# Substitutions in a nanobody designed against a DUF721 protein

The target is a bacterial DUF721 domain-containing protein. The modelled site spans two mostly helical stretches and their adjoining loops, where charged and hydrophobic side chains lie close together.

Target sequence: MKNNDHKKNKPQPISGVIGKIMSSFGISKTYHGWMVVEKWSEIVGKELAQRSKAIRFEDGILYVAVTDDAWRQEISMKSDEIISQIHSYPFGRSTKQIRLLKH

Starting nanobody: QVQLQESGGGLVQAGGSLRLSCAASGGNLRLFTMAWFRQAPGKAREFAAGIRLSSGSTDYEDSVKGRFTISRDNAKNTMYLQMNSLKPEDTAVYYCAASVYIFISSLSRPENYNYWGKGTQVTVSS

Predicted complex (target, then binder):
Amino acid sequence: MKNNDHKKNKPQPISGVIGKIMSSFGISKTYHGWMVVEKWSEIVGKELAQRSKAIRFEDGILYVAVTDDAWRQEISMKSDEIISQIHSYPFGRSTKQIRLLKH
Amino acid sequence: QVQLQESGGGLVQAGGSLRLSCAASGGNLRLFTMAWFRQAPGKAREFAAGIRLSSGSTDYEDSVKGRFTISRDNAKNTMYLQMNSLKPEDTAVYYCAASVYIFISSLSRPENYNYWGKGTQVTVSS
Repeated sequence: MKNNDHKKNKPQPISGVIGKIMSSFGISKTYHGWMVVEKWSEIVGKELAQRSKAIRFEDGILYVAVTDDAWRQEISMKSDEIISQIHSYPFGRSTKQIRLLKH
Repeated sequence: QVQLQESGGGLVQAGGSLRLSCAASGGNLRLFTMAWFRQAPGKAREFAAGIRLSSGSTDYEDSVKGRFTISRDNAKNTMYLQMNSLKPEDTAVYYCAASVYIFISSLSRPENYNYWGKGTQVTVSS
């Protein structure tokens, strides 16, 4: 399995005070996706977060690492429900699909 | 913003029956699990019964197995607890609880529940 070369150049959250000021007039999809990654455990609960890790967001796709094959199948079968749960958060609306990675 | 409203509590003689209801309203989140917990005077809140809303699978505390039946009516967004063969030790405030988490392994853990009702008193006289 080969990772995509989609790279974003936006600064990470440590520079976030300036980013918050600049984004108050137009929040980027990258910042919103980053919030889903940061809030993964809160959004999906402790049990799923112990078996999976949201690792990045790019172009509407949330990348989630799931090492266990059985858990990856279970999460895949519930992806529409997980996306709906992500959408209940204002920052989650830009997430269009989940892509599961083995590692 | 999900609000849970219990009803159906009351006073009943030992050996009698009651049916509790919990209506869920408000909020835009899908609920995946609902449960009844109970708290007797001077005791910790404890699990009584739980149900996974999509599969219908249930779990019960040992002391109520065979006497209590949890069920749901998805059209009314309502969960029920049928309590038969009631005993004085069933006397407690019964709380409805609901979870938005898609994956939980145990229905009996209170920390798995995001929303709680205010409770309804059940009193079983001997």

Residues are numbered sequentially along each chain, without an antibody scheme. All structures and binding outcomes here come from computational prediction, and none has been measured.

The starting nanobody mainly uses CDR3, whose residues 100 to 105 reach target residues from Val44 to Leu48 and from Trp71 to Gln85. CDR1 adds a contact with target Ser88. Each variant is built on, and compared with, the best design so far, called the baseline.

## 1. F103E

Phe103 in CDR3 rests against target Leu48, Trp71, Glu74, Ile75 and Lys78. Replacing it with glutamate gives a predicted loss. No reliable complex emerges, but a carboxylate is probably a poor fit for this largely nonpolar patch, especially beside Glu74.

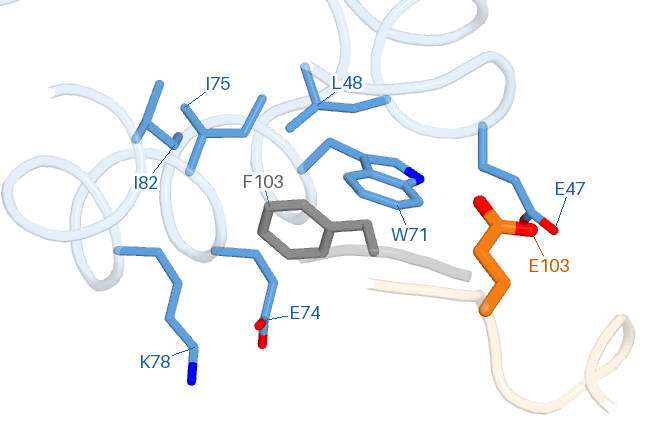
F103E overlaid on the baseline pose near target Leu48, Trp71 and Lys78, with the old side chain gray, the new one orange and target residues blue. Each close-up shows one of several predicted models, with close polar atoms joined by dashes; the discussion ignores those that don't recur across predictions.

## 2. F103D

Aspartate now replaces the same ring, which lies between target Leu48, Trp71 and Lys78. This variant is predicted to bind more weakly, and its placement is uncertain. As with glutamate, trading a broad hydrophobic surface for a charge is the likely cost.

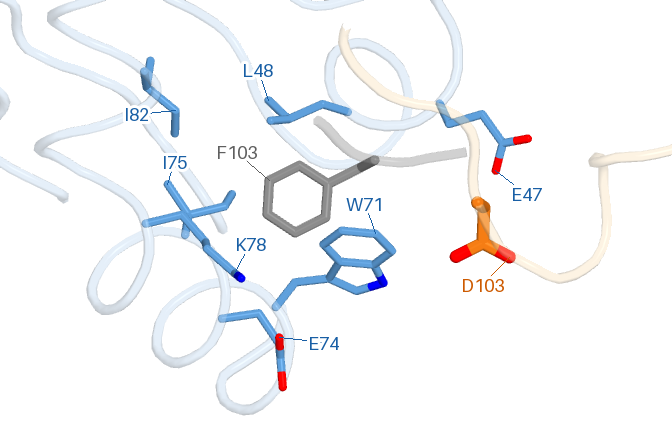
F103D overlaid on the baseline pose, with target Leu48, Trp71, Glu74 and Lys78.

## 3. L29E, F32S and Y101E

In CDR1, Leu29 contacts target Ser88 and Phe32 grazes Glu81, while Tyr101 in CDR3 covers target Val44 and Gly45. Changing them to glutamate, serine and glutamate, respectively, produces a large predicted loss, with no dependable pose. Two added negative charges may be unwelcome at a glutamate-rich site, though the three effects cannot be separated.

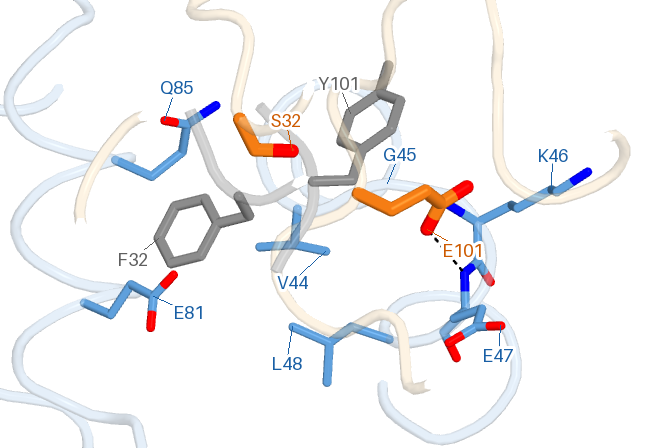
Y101E and F32S, with target Val44, Gly45, Glu81 and Gln85.

## 4. Y101S

Here the binder's Tyr101 alone changes, leaving a serine in place of the ring over target Val44 and Gly45. The predicted effect is strongly negative, and the nanobody has no well-defined position. A small polar side chain may suit this surface poorly, although one substitution cannot show whether the ring itself is needed.

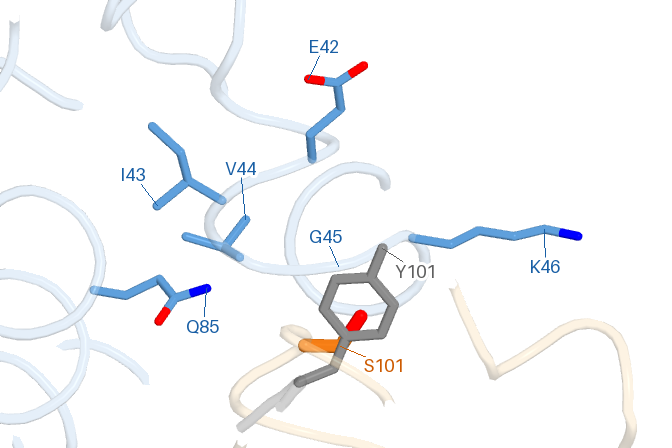
Y101S beside target Glu42 through Lys46 and Gln85.

## 5. I104K

Ile104 in CDR3, which only brushes target Glu47, becomes lysine. The substitution is predicted to be very harmful, despite the opposite charge nearby, and yields no trustworthy complex. So light a contact does not explain the result; perhaps isoleucine supports the loop's own conformation.

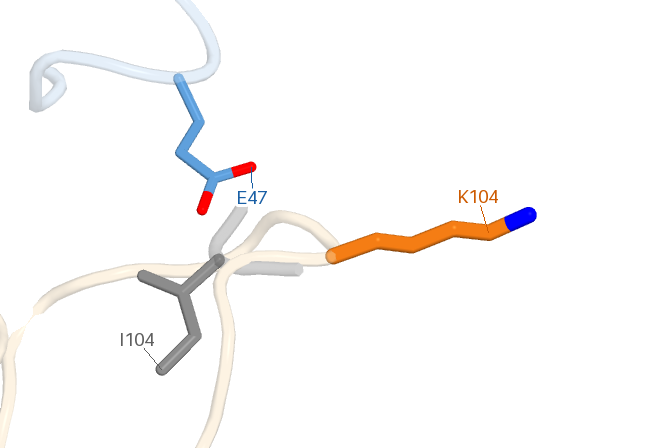
I104K overlaid on the baseline pose beside target Glu47.

## 6. N112D

Asn112, further along CDR3, also makes only glancing contact with target Glu47. Aspartate here brings a predicted gain, and N112D enters the baseline.

Asp112 has no persistent target contact itself. Elsewhere, binder Tyr101 gains a hydrogen bond to the target's Glu42 backbone, Ile102 meets target Gln85, and Arg109 approaches the like-charged target Lys46. Phe103 loses contact with target Ile75, and Ser105 loses its backbone hydrogen bond to target Glu47. The benefit seems indirect, possibly a resettling of CDR3.

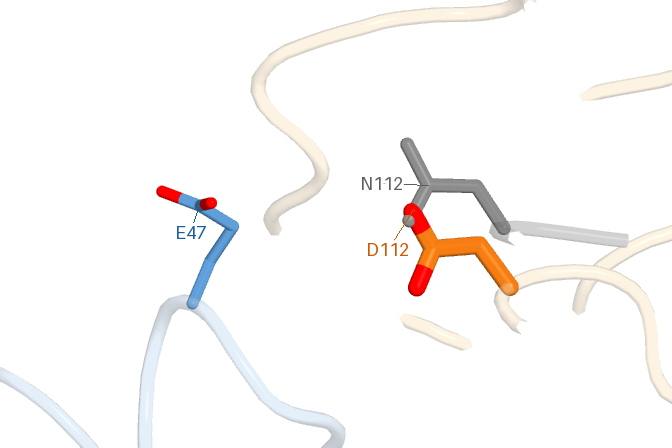
N112D with target Glu47.

## 7. F103Y

This substitution adds a hydroxyl to binder Phe103, which now sits against target Leu48, Trp71 and Lys78. The predicted effect is negative. Tyrosine keeps Leu48 and Trp71 but exchanges Lys78 for Glu47, and binder Asp112 comes close to that same glutamate. The hydroxyl may push the ring out of its preferred position in this setting.

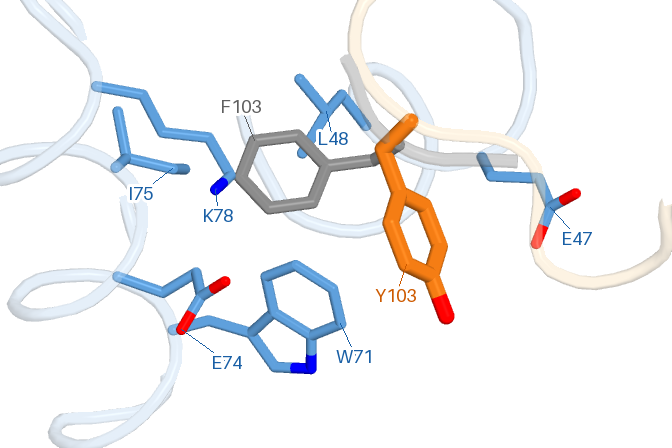
F103Y among target Glu47, Leu48, Trp71 and Lys78.

## 8. N28S

Asn28 in CDR1 has no lasting contact with the target and is shortened to serine. The substitution is predicted to be neutral, so the baseline keeps asparagine. Ser28 likewise makes no regular contact, which fits the result, although binder Phe103 picks up target Glu47.

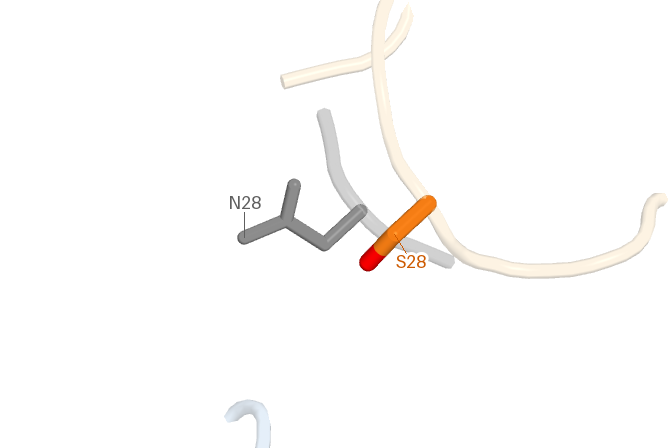
N28S, with no target residue near enough to draw.

## 9. Y101A

Binder Tyr101 hydrogen-bonds to the target's Glu42 backbone and lies across Ile43, Val44 and Gly45. With alanine in its place, the nanobody is predicted to bind more tightly, and Y101A is carried forward.

Ala101 only skims those four residues, and Ile102 loses its packing against target Gln85. However, the Asn28 backbone now bonds to target Ser88, Leu29 reaches target Gln85 and Tyr89, and Arg109 no longer crowds target Lys46. Removing the ring may let CDR1 settle closer. Since serine fared badly, small size alone seems insufficient: alanine's nonpolar character may matter, as may the presence of Asp112.

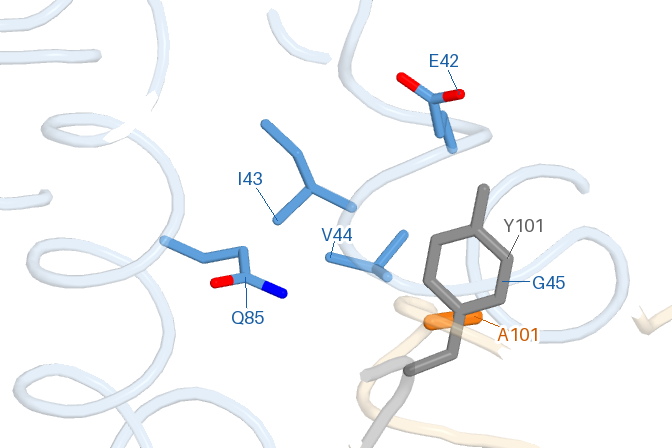
Y101A beside target Glu42, Ile43, Val44 and Gly45.

## 10. L29I

Binder Leu29, now against target Gln85, Ser88 and Tyr89, becomes its isomer isoleucine. This is predicted to be helpful, and L29I joins the baseline. Ile29 keeps all three partners, while binder Phe32 gains contact with Gln85 and Asn28 loses its backbone bond to Ser88. Branching nearer the backbone probably adjusts how CDR1 fits the end of the helix.

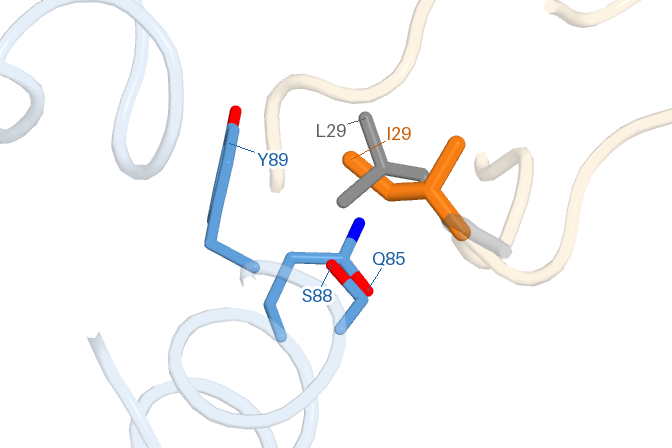
L29I with target Gln85, Ser88 and Tyr89.

## 11. F103Y

Tyrosine is tried at position 103 of the updated baseline. Here Phe103 contacts target Val44, Leu48, Trp71, Glu74, Lys78 and Ile82, and shares a main-chain hydrogen bond with Val44. The result is a large predicted loss. Tyr103 preserves that bond but packs only against Glu47, Leu48 and Lys78, suggesting that it gives up hydrophobic contact without compensation.

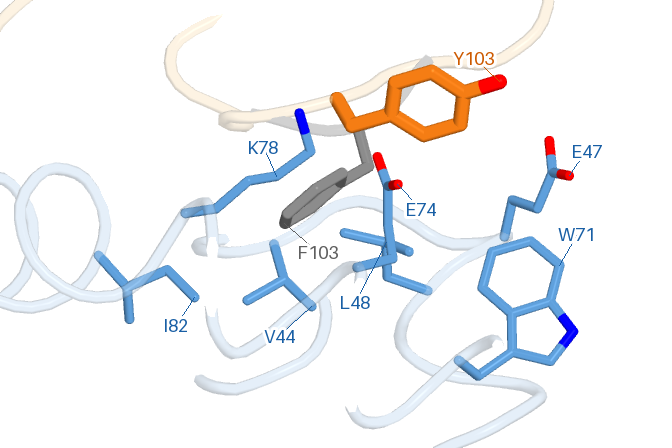
F103Y with target Val44, Glu47, Leu48, Trp71, Lys78 and Ile82.

## 12. R30V

Arg30 in CDR1 forms a salt bridge with target Glu81, and its backbone hydrogen-bonds to Gln85. The valine variant is predicted to bind far more weakly and cannot be placed with confidence. A short, uncharged side chain cannot pair with Glu81, so CDR1 probably loses an anchor.

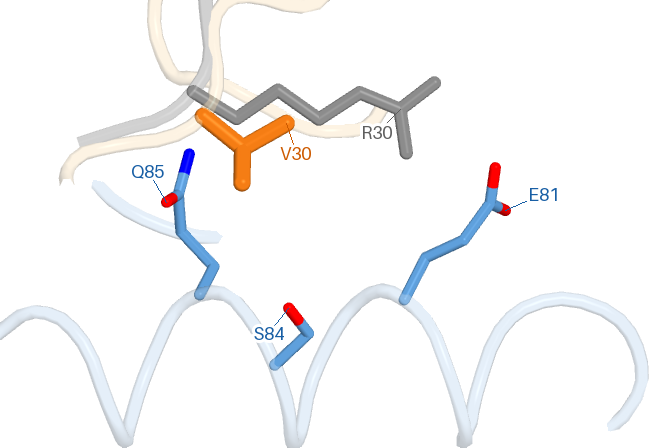
R30V near target Glu81, Ser84 and Gln85.

## 13. F103V

Valine replaces binder Phe103 in the patch lined by target Val44, Leu48, Trp71 and Ile82. A large predicted loss follows, with no convincing pose. Hydrophobicity alone appears insufficient, presumably because valine cannot span the surface that the ring covers.

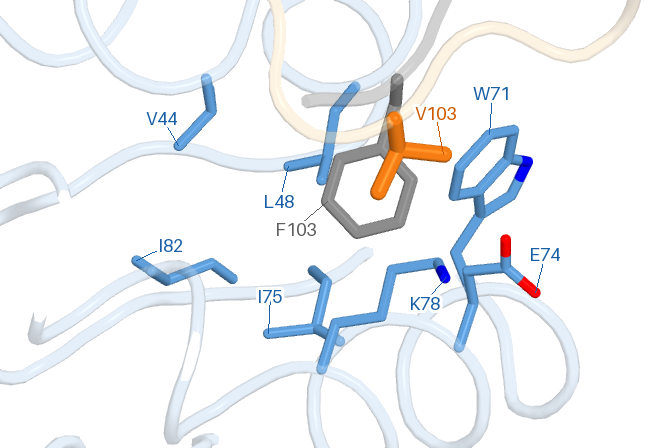
F103V among target Val44, Leu48, Trp71 and Ile82.

## 14. N28T, F103M and S105Y

Binder Asn28 lightly touches target Ser88, Phe103 fills the hydrophobic patch, and Ser105 hydrogen-bonds to target Glu47. Substituting threonine, methionine and tyrosine, respectively, is predicted to be very harmful.

Thr28 remains peripheral, Met103 retains only target Lys78, and Tyr105 leans on Glu47 without the hydrogen bond. Ile102 gains target Val44 and Lys78, but Arg30 loses its salt bridge. Any of these lost interactions could contribute.

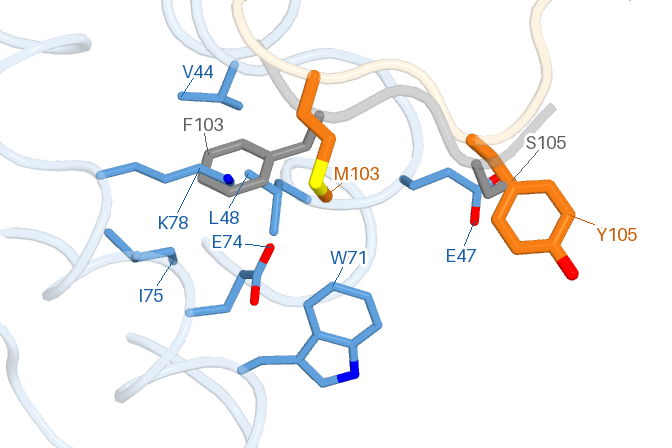
F103M and S105Y, with target Glu47, Leu48, Trp71 and Lys78.

## 15. R30N, I102R and F103H

This variant puts asparagine at the salt-bridging Arg30, histidine at Phe103 in the hydrophobic patch, and arginine at Ile102. That isoleucine lies against target Glu81 and Ile82 and shares a main-chain hydrogen bond with Ile43. The predicted effect is strongly negative, leaving no reliable complex. Disturbing a charge pair and two hydrophobic contacts at once is a plausible cause, but no single substitution can be blamed.

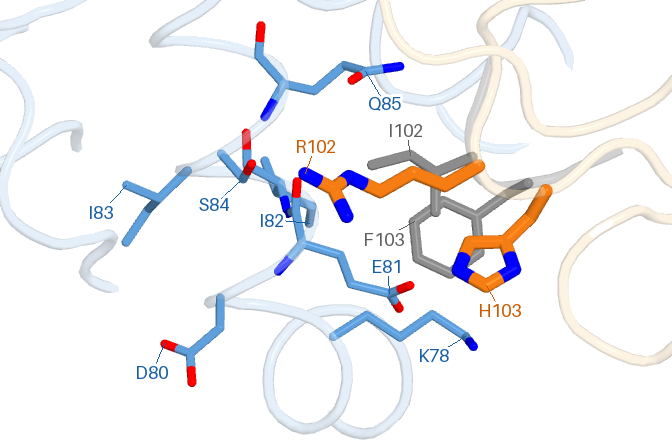
F103H and I102R overlaid on the baseline pose, near target Lys78, Glu81, Ile82 and Gln85.

## 16. N28S, F32R and F103Y

Binder Asn28 grazes target Ser88, Phe32 rests on target Gln85, and Phe103 occupies the patch around target Leu48 and Trp71. Changing them to serine, arginine and tyrosine gives a predicted gain, and all three are kept.

Ser28 hydrogen-bonds to the Ser88 backbone. Arg32 takes over the salt bridge to target Glu81 from Arg30 and bonds to Gln85, while Arg30 gains hydrogen bonds to target Ser84 and Gln85. Ile29 loses its packing against Gln85 and Ser88. Tyr103 keeps the main-chain bond to target Val44 but packs only against Glu47 and Leu48.

On earlier baselines, N28S alone is predicted to be neutral and F103Y harmful. The polar network around Arg32 is therefore an attractive explanation, but F32R is never tested alone.

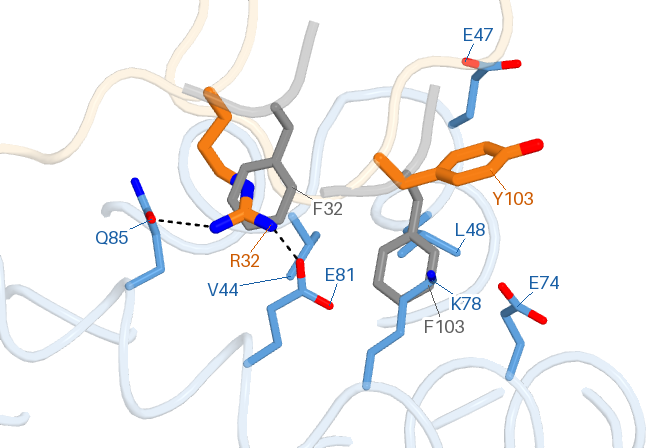
F103Y and F32R, with target Val44, Glu47, Leu48, Glu81 and Gln85.

## The final design and what the target favors

Variant 16 is the best overall, carrying N28S, L29I, F32R, Y101A, F103Y and N112D. It shows a large predicted gain over the start, with a confidently modelled interface.

Final nanobody: QVQLQESGGGLVQAGGSLRLSCAASGGSIRLRTMAWFRQAPGKAREFAAGIRLSSGSTDYEDSVKGRFTISRDNAKNTMYLQMNSLKPEDTAVYYCAASVAIYISSLSRPEDYNYWGKGTQVTVSS

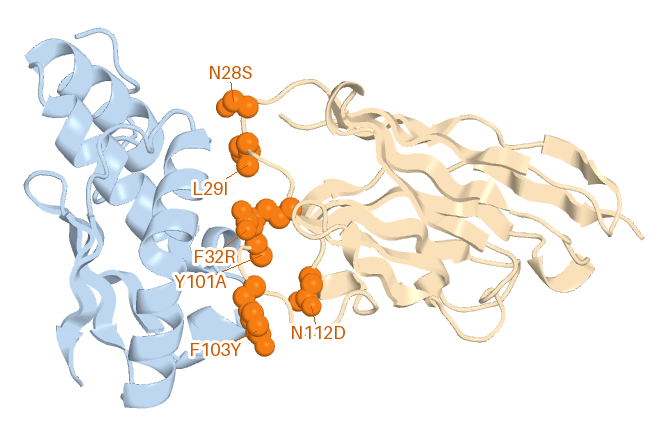
The final complex, with the target pale blue, the binder pale orange and side chains that differ from the start as orange spheres.

In CDR1, the predictions favor arginines at 30 and 32, which together supply a salt bridge to target Glu81 and hydrogen bonds to Ser84 and Gln85. Beside them, Ile29 packs against target Tyr89.

In CDR3, they favor alanine at 101, isoleucines retained at 102 and 104, and a large aromatic ring at 103 against target Leu48. Phenylalanine is preferred in direct comparisons, and tyrosine is carried forward only alongside Ser28 and Arg32. The backbones of 102 and 103 pair with target Ile43 and Val44, while Ser105 and Arg109 engage target Glu47. Aspartate at 112 appears to help indirectly.

The predictions argue against acids or valine at 103, serine at 101, lysine at 104 and valine at 30.